# Fitting a nanobody to a helix and strand of SixA

How does a binder grip a surface where greasy side chains lie among charged and polar ones? Covering hydrocarbon is favorable, but a polar group stripped of water needs a new partner. This site on the phosphohistidine phosphatase SixA from Moraxella poses that problem across helices, a loop and a strand.

The target sequence is: MKVIFVRHGKAAPYCEDDAGRDLTNFGRLQAQQTAEYLTEHYQLDLIIASPYNRADQTAKILLSQALALGQNPSFLSLSSITPDDDPVIAIDDLEYAVRTKLGEDLTGKCVAVVCHMPIVASIVAKLENLSPASFELAEARVLQMSVLAQGLATTQDTFIPDQPQ

The starting nanobody (VHH) is: QVQLQESGGGLVQAGGSLRLSCAASGSIENIFVEGWYRQAPGKEREFVATIFNDGQMNYADSVKGRFTISRDNAKNTVYLQMNSLKPEDTAVYYCAVHMADGGLMVISDLYWGQGTQVTVSS

The two are predicted to dock like this:
């Protein structure tokens, strides 16, 4: 299967309601660019998103684009992939969600996971057994793996949309 | 089962306006997202606008600022207000809904309307 990790697009500046920070207009343009790239190159079966507004909004832009192209991914909100969550727990929860939704035969399946720095870099590093590499805003990193578990993934593609100055 | 009835299409001159309606009936308690899509002759279907059950709205760049999606929950009807219409907006416009399964996991049962023709003359 392929698992595509996506950092959310540019969001409003930090405030006390961190989970309630929305995408900016530029962040929505970034998310649309990434959505167009991903849906042109991959057929999505499942989209998993952090419940934080900026990640949820990025993921819903991706879903809208996938639907337009006749893809029919399922959509799941997962509360264990927020910025400061434990990446080991996140991997376990992602594995459970994927297996529960898509079944045991994951051959040819494609899953998108929309979340945040720093957790997204930590998850990818653990899945590849490598050092963490930062994600740019709305960057997508496409991993190939047979099982969603530590040390079994390899990055096959990367897309970085336009970045703010 | 969900049934969708589209209306409001027609012929309009460039710069004009139309309002499309999509009335949903049947088992509609668990709609997750409703949307408008369009297909011009010889082209792939493209997304126009979506509205989610939480009120989030998304627009294609080509229609942003000209089109507005809205929902009347009392009538179970989604509208697409199309202003400043251009000849390139000519297409069959489809309404579609995706259903939720009532949990944190959303099952994408997709229902399409039959389409309504919009023709924008120069």
């Amino acid at each position: 299967m392929k698992v595509i990790f996506v950092r959310h697009g540019k969001a409003a500046p930090y405030c006390e309601d961190d989970a309630g920070r929305d995408l900016t207009n530029f962040g929505r343009l970034q998310a649309q660019q990434t959505a167009e790239y991903l849906t042109e190159h991959y057929q999505l079966d499942l989209i998993i998103a952090s419940p934080y507004n900026r990640a949820d909004q990025t993921a819903k832009i991706l879903l809208s684009q996938a639907l337009a192209l006749g893809q029919n991914p399922s959509f799941l909100s997962l509360s264990s992939i927020t910025p400061d969550d434990d990446p080991v727990i996140a991997i376990d929860d992602l594995e459970y969600a994927v297996r529960t939704k898509l079944g045991e035969d994951l051959t040819g399946k494609c899953v998108a996971v929309v979340c945040h720095m720093p957790i997204v870099a930590s998850i990818v590093a653990k899945l590849e057994n490598l050092s963490p590499a930062s994600f740019e805003l709305a960057e997508a990193r496409v991993l190939q793996m047979s099982v969603l578990a530590q040390g079994l993934a390899t990055t096959q593609d990367t897309f970085i949309p336009d970045q703010p100055q | 089962q969900v049934q969708l009835q589209e209306s409001g299409g027609g012929l309009v001159q460039a710069g004009g306006s139309l309002r499309l309606s999509c009335a949903a009936s049947g088992s509609i308690e668990n709609i997750f997202v409703e949307g408008w899509y369009r297909q011009a002759p010889g082209k792939e279907r493209e997304f126009v606008a979506t509205i989610f059950n939480d009120g989030q709205m998304n627009y294609a760049d080509s229609v942003k600022g000209r089109f507005t999606i809205s929902r009347d929950n009392a009538k179970n009807t989604v509208y697409l207000q199309m202003n400043s219409l251009k000849p390139e907006d000519t297409a069959v416009y489809y309404c579609a809904v995706h259903m939720a399964d009532g949990g944190l996991m959303v099952i994408s049962d997709l229902y399409w309307g039959q389409g309504t023709q919009v023709t924008v003359s120069s």

All structures and shifts in binding described here are computed predictions, unchecked by experiment. Numbering runs sequentially along each chain and follows no antibody scheme. Each mutant is built on and compared with the template, the best design so far, and only one that scores above it passes on its changes.

## T50Y

In the binder's CDR2, T50 hydrogen-bonds to S64 on a target helix. What happens if tyrosine supplies the hydroxyl?

The change is predicted to impair binding. No reliable model of the complex emerges, so we can only suspect that the ring is too bulky for a place where threonine already reaches its partner.

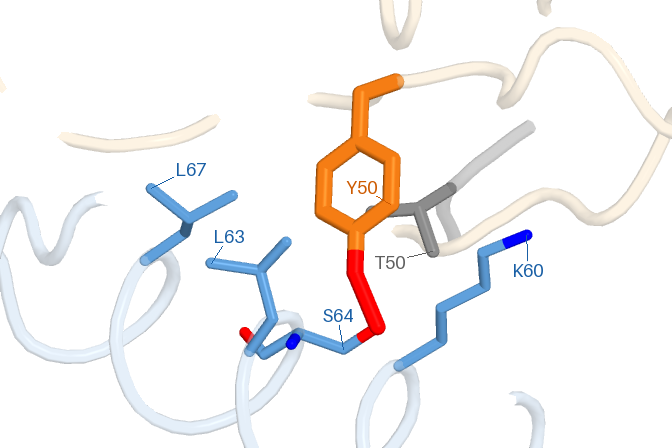
T50Y is shown with the old side chain in gray, the new one in orange, and target K60, L63, S64 and L67 in blue. Each close-up shows one of several predicted models, with close polar atoms joined by dashes; the discussion ignores those that don't recur across predictions.

## V106S

V106 in CDR3 rests against target F75, pairs backbones with it, and makes further backbone hydrogen bonds to target S74 and K101. How does a small, polar serine fare here?

It scores about level with the template, which stays unchanged. S106 keeps the backbone pairing and both touches and hydrogen-bonds to target K101. Binder D101 gains a salt bridge to that lysine while binder M105 leaves it, and binder L104 and I107 meet target L76 and L63, respectively. Gains and losses seem to cancel.

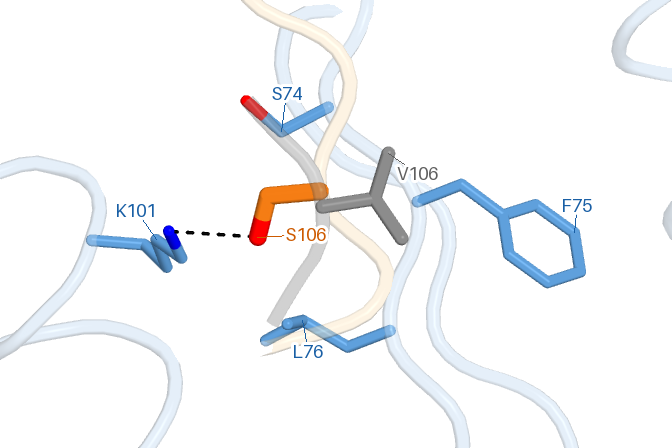
V106S appears beside target S74, F75, L76 and K101.

## F32L

F32 in CDR1 lies against target F75. Leucine is also hydrophobic, so what follows from giving up the ring?

The mutant underperforms in silico. Its placement on the target is too uncertain to interpret, though a smaller, branched side chain may cover F75 less well.

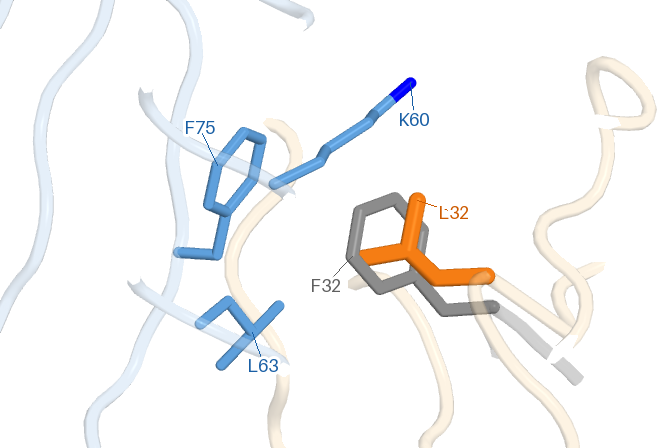
F32L is drawn with target K60, L63 and F75.

## L110V

L110 in CDR3 only grazes N72 in the target's loop. What does shortening it to valine do?

This is predicted to improve binding, and L110V enters the template. Despite being smaller, V110 settles against N72. Valine branches nearer the backbone, which may put its bulk where the loop can meet it.

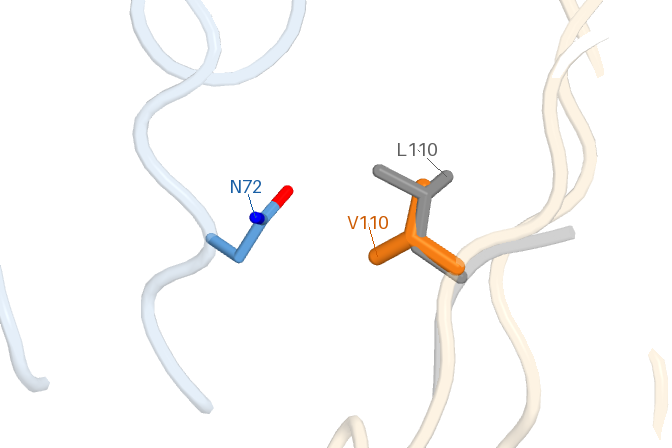
L110V is seen next to target N72.

## V106S with V110 present

In this template, binder V106 pairs backbones with target F75 and leans on target K101. Does serine give the same answer as before?

This time it scores below the template, so valine stays. The backbone pairing survives and a hydrogen bond replaces the packing against K101, but the earlier gains elsewhere do not recur. An exposed hydrogen bond competes with water and may not repay the lost packing.

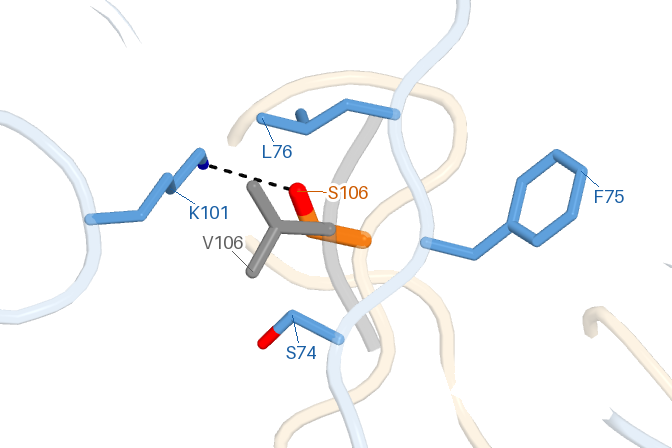
V106S is pictured among target S74, F75, L76 and K101.

## F32P/T50D

Binder F32 now touches target L63 and F75, while binder T50 hydrogen-bonds to target S64. What if they become proline and aspartate together?

The pair is predicted to impair binding severely. D50 keeps the bond to S64, but P32 has no lasting contact with the target. New contacts from binder F47, N58 and M105, to target A68, I61 and F75 respectively, do not compensate. Losing the ring, constraining CDR1 or partly burying a charge could each be costly, and this mutant cannot separate them.

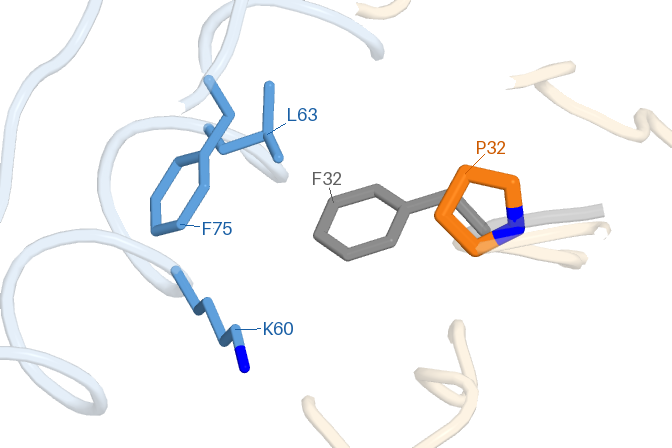
The F32P change is shown with target K60, L63 and F75.

## F52V

F52 in CDR2 lies across target K60 and L63. How does a compact hydrophobic residue such as valine compare?

It scores far below the template, and no trustworthy bound arrangement is found. A ring can cover both a leucine and the hydrocarbon stem of a lysine, a span that valine probably cannot manage.

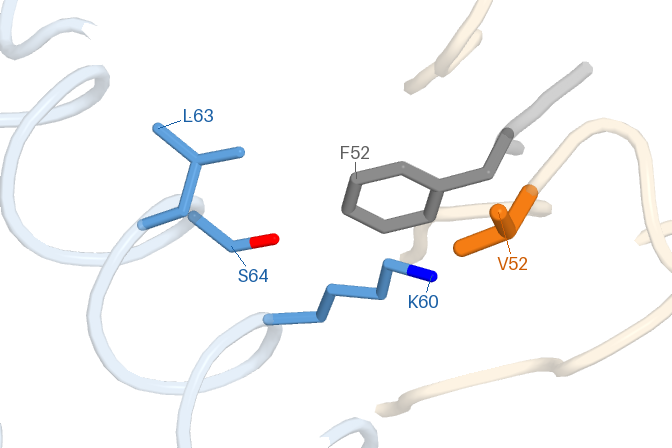
F52V appears with target K60, L63 and S64.

## Q56F

Binder Q56, in CDR2, currently hydrogen-bonds to the target's D56. What comes of trading that bond for a phenyl ring?

The mutant outperforms the template by a wide margin in silico, and Q56F is carried forward. F56 nestles against target R28, Q57, K60 and I61, although binder N58 loses its hydrogen bond to R28. Arginine, glutamine and lysine have polar tips on hydrocarbon stems. Together with I61, those stems plausibly form a shelf for the ring.

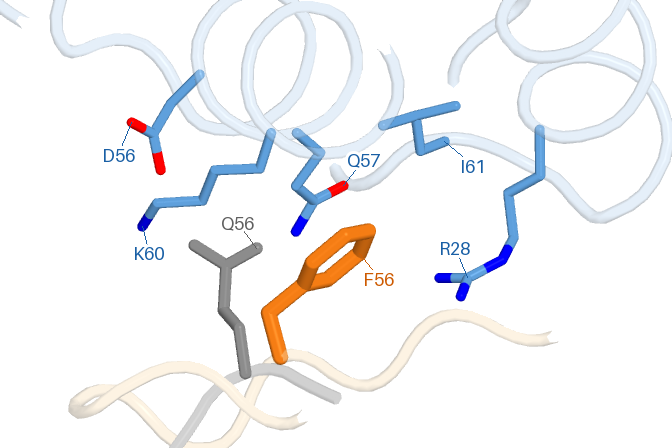
Q56F is drawn among target R28, D56, Q57, K60 and I61.

## F56N

Of the target residues under binder F56, R28, Q57 and K60 offer polar groups, while I61 does not. How does asparagine suit that company?

It underperforms badly in silico, and F56 stays. N56 merely brushes R28, Q57 and K60. With both amides scoring well below the ring, broad packing seems to matter more here than hydrogen bonding.

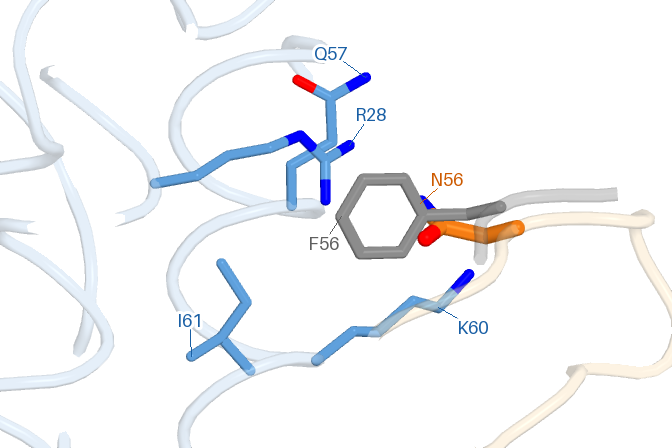
F56N is seen with target R28, Q57, K60 and I61.

## I107T

I107 in CDR3 makes only glancing contact with target N72, P73, S74 and F75. Does it matter if threonine takes its place?

The change is predicted to improve binding and joins the template. T107 itself just skims target S74 and K101, but binder V106 gains a backbone hydrogen bond to K101, and binder S108 comes to rest on S74. The benefit may be indirect, with a smaller, more polar residue letting its neighbors settle.

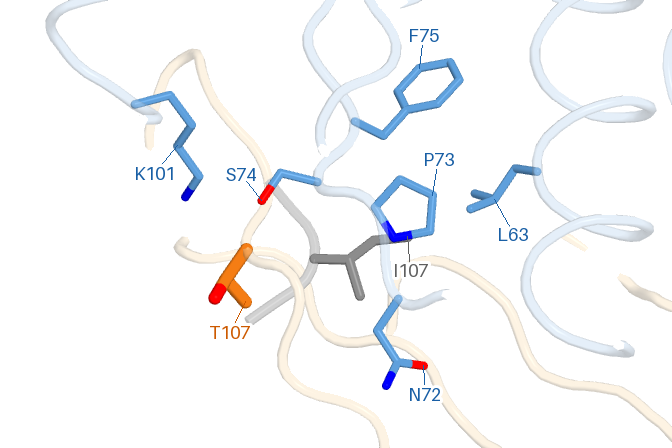
I107T is pictured with target L63, N72, P73, S74, F75 and K101.

## F32L with F56, T107 and V110 present

Binder F32 bridges target L63 and F75. How does leucine do now that CDR2 and CDR3 have changed?

Again it scores below the template. L32 reaches F75 but not L63. Binder M105 also leaves target K101, and binder V106 loses its backbone bonds to target F75 and K101. The ring may therefore help hold CDR3 against the strand as well as making its own contacts.

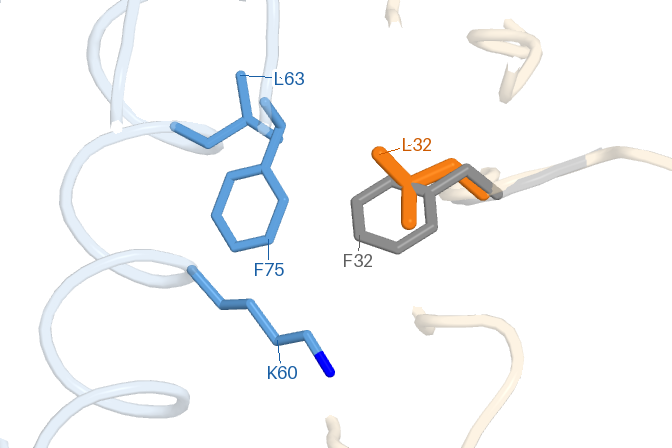
F32L appears alongside target K60, L63 and F75.

## A100R

A100 in CDR3 has no persistent contact with the target. What does a long, positively charged arginine do from there?

It is predicted to impair binding. R100 finds no stable partner on the target either. Binder V106 swaps a backbone bond to target K101 for one to target S74, and binder S108 comes away from S74. The loop may be disturbed, but the contacts give no clear explanation.

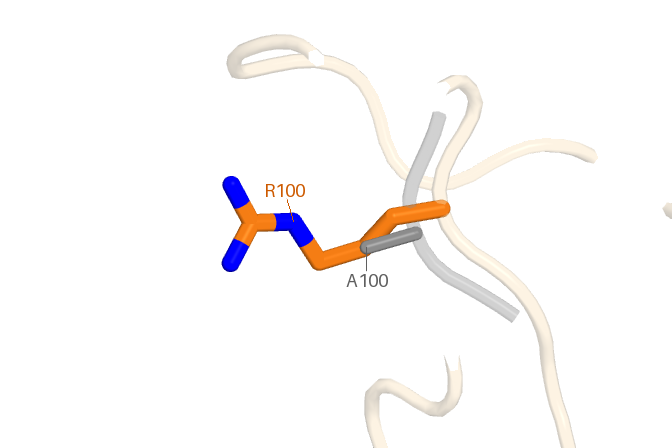
A100R is shown alone, with no target residue near enough to draw.

## V33L/V106S

V33 in CDR1 hardly reaches target L63 and L67. Binder V106 lies on target F75, with backbone bonds to it and to target K101. What happens with leucine at the first position and serine at the second?

The double mutant outperforms the template in silico, and both changes are kept. L33 packs against L63 and L67, while S106 retains the backbone pairing and adds a hydrogen bond to the backbone of F75. Binder Y37 bonds to the backbone of target S64, and binder D101 forms a salt bridge with target K101. Binder M105 and S108 lose their packing on K101 and S74, respectively.

Since serine alone did not help earlier templates, leucine's longer reach is a tempting explanation. V33L is not tested alone, however, so the credit belongs to the pair.

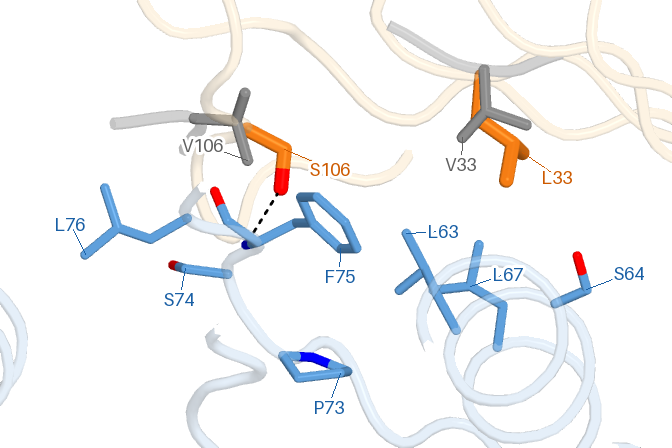
V33L/V106S is drawn with target L63, S64, L67, P73, S74, F75 and L76.

## N58A

N58 in CDR2 now only brushes target R28, I61 and S64. What follows if we trim it to alanine?

The mutant scores far below the template. A58 brushes the same residues, but binder F32 and H98 both lose target L63, and binder Y37 loses its bond to the backbone of S64. The asparagine apparently supports the surrounding interface in a way its own contacts do not reveal.

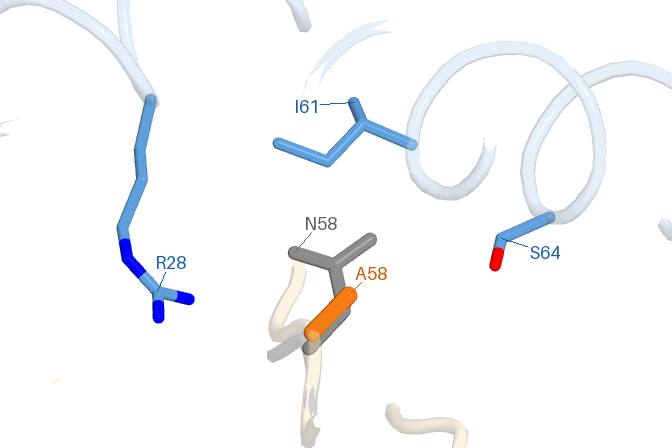
N58A is seen beside target R28, I61 and S64.

## V110A

Binder V110 sits against target N72. Having gone from leucine to valine, what do we get by shrinking to alanine?

This step is predicted to impair binding. A110 scarcely touches N72, much as leucine did. Valine seems to offer a fit that both the longer and the shorter side chain miss.

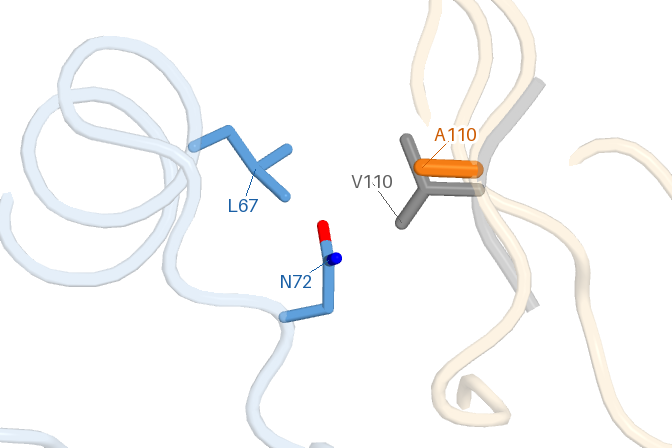
V110A appears with target L67 and N72.

## S108L

S108 in CDR3 lightly touches target N72 and S74. How does a larger, hydrophobic leucine fare at this edge?

It underperforms sharply in silico. L108 keeps no steady hold on the target. Binder Y37 and R45 lose their bonds to the backbones of target S64 and A68, respectively, and binder H98 leaves target L63. Such scattered losses suggest that leucine alters how the nanobody sits.

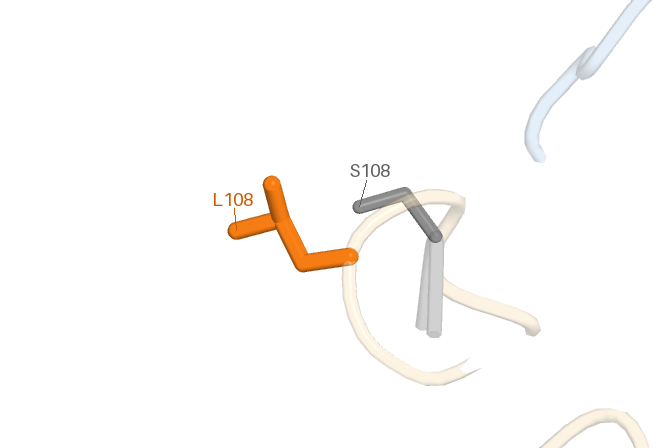
S108L is shown with the old binder laid onto the new pose and no target residue close enough to draw.

## F52M

Binder F52 still covers target K60 and L63. Methionine is longer and more flexible than valine, so how does it compare with the ring?

It scores below the template and is not kept. The binder shifts, placing M52 against target K60, I61 and S64. Binder F32 moves from target F75 to K60, S64 and L67, while binder L33 loses L63 and binder Y37 loses its bond to S64. Both replacements at position 52 suggest that the ring's size and shape matter beyond its hydrophobicity.

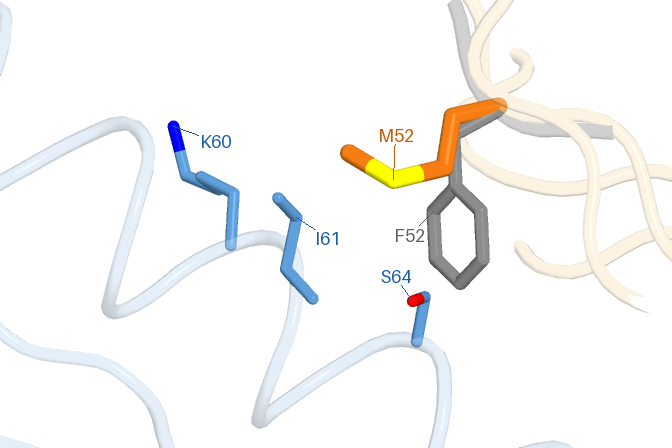
F52M is shown near target K60, I61 and S64, with the old binder laid onto the new pose.

## What this site asks of a binder

The best design carries V33L/Q56F/V106S/I107T/V110 relative to the start, the valine coming from L110V. It scores far above the starting nanobody, and its interface is modelled with confidence.

Its sequence is: QVQLQESGGGLVQAGGSLRLSCAASGSIENIFLEGWYRQAPGKEREFVATIFNDGFMNYADSVKGRFTISRDNAKNTVYLQMNSLKPEDTAVYYCAVHMADGGLMSTSDVYWGQGTQVTVSS

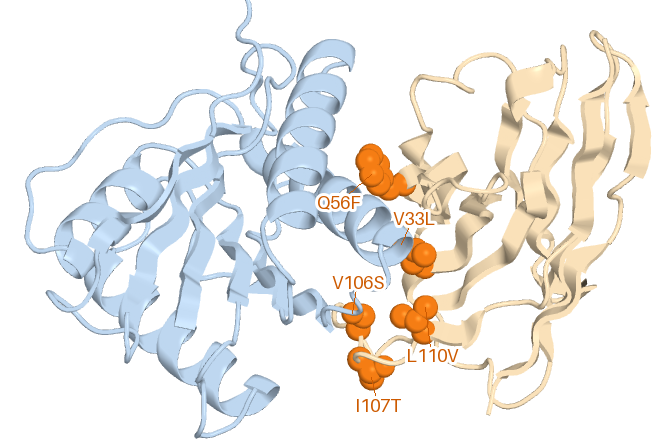
The final complex shows the target in pale blue and the binder in pale orange, with side chains that differ from the start as orange spheres.

The predictions favor aromatic rings along the target's helix and strand: binder F32 on L63 and F75, binder F52 on K60 and L63, and binder F56 on R28, Q57, K60 and I61. They also favor binder L33, reaching target L63 and L67, in combination with binder S106, bonded to the backbone of target F75. Elsewhere in CDR3 they prefer modest side chains, with threonine at 107, serine at 108, and valine at 110 against target N72.

Polar contacts surround this packing in the model. Binder T50 and Y37 bond to target S64, binder R45 and H98 bond to the backbones of target A68 and P73, and binder D54 and D101 form salt bridges with target K60 and K101.

The predictions argue against replacing the phenylalanines, adding bulk at binder positions 50, 100 or 108, or trimming N58 or V110 to alanine. Even a side chain that hardly meets this target may help keep the others in place.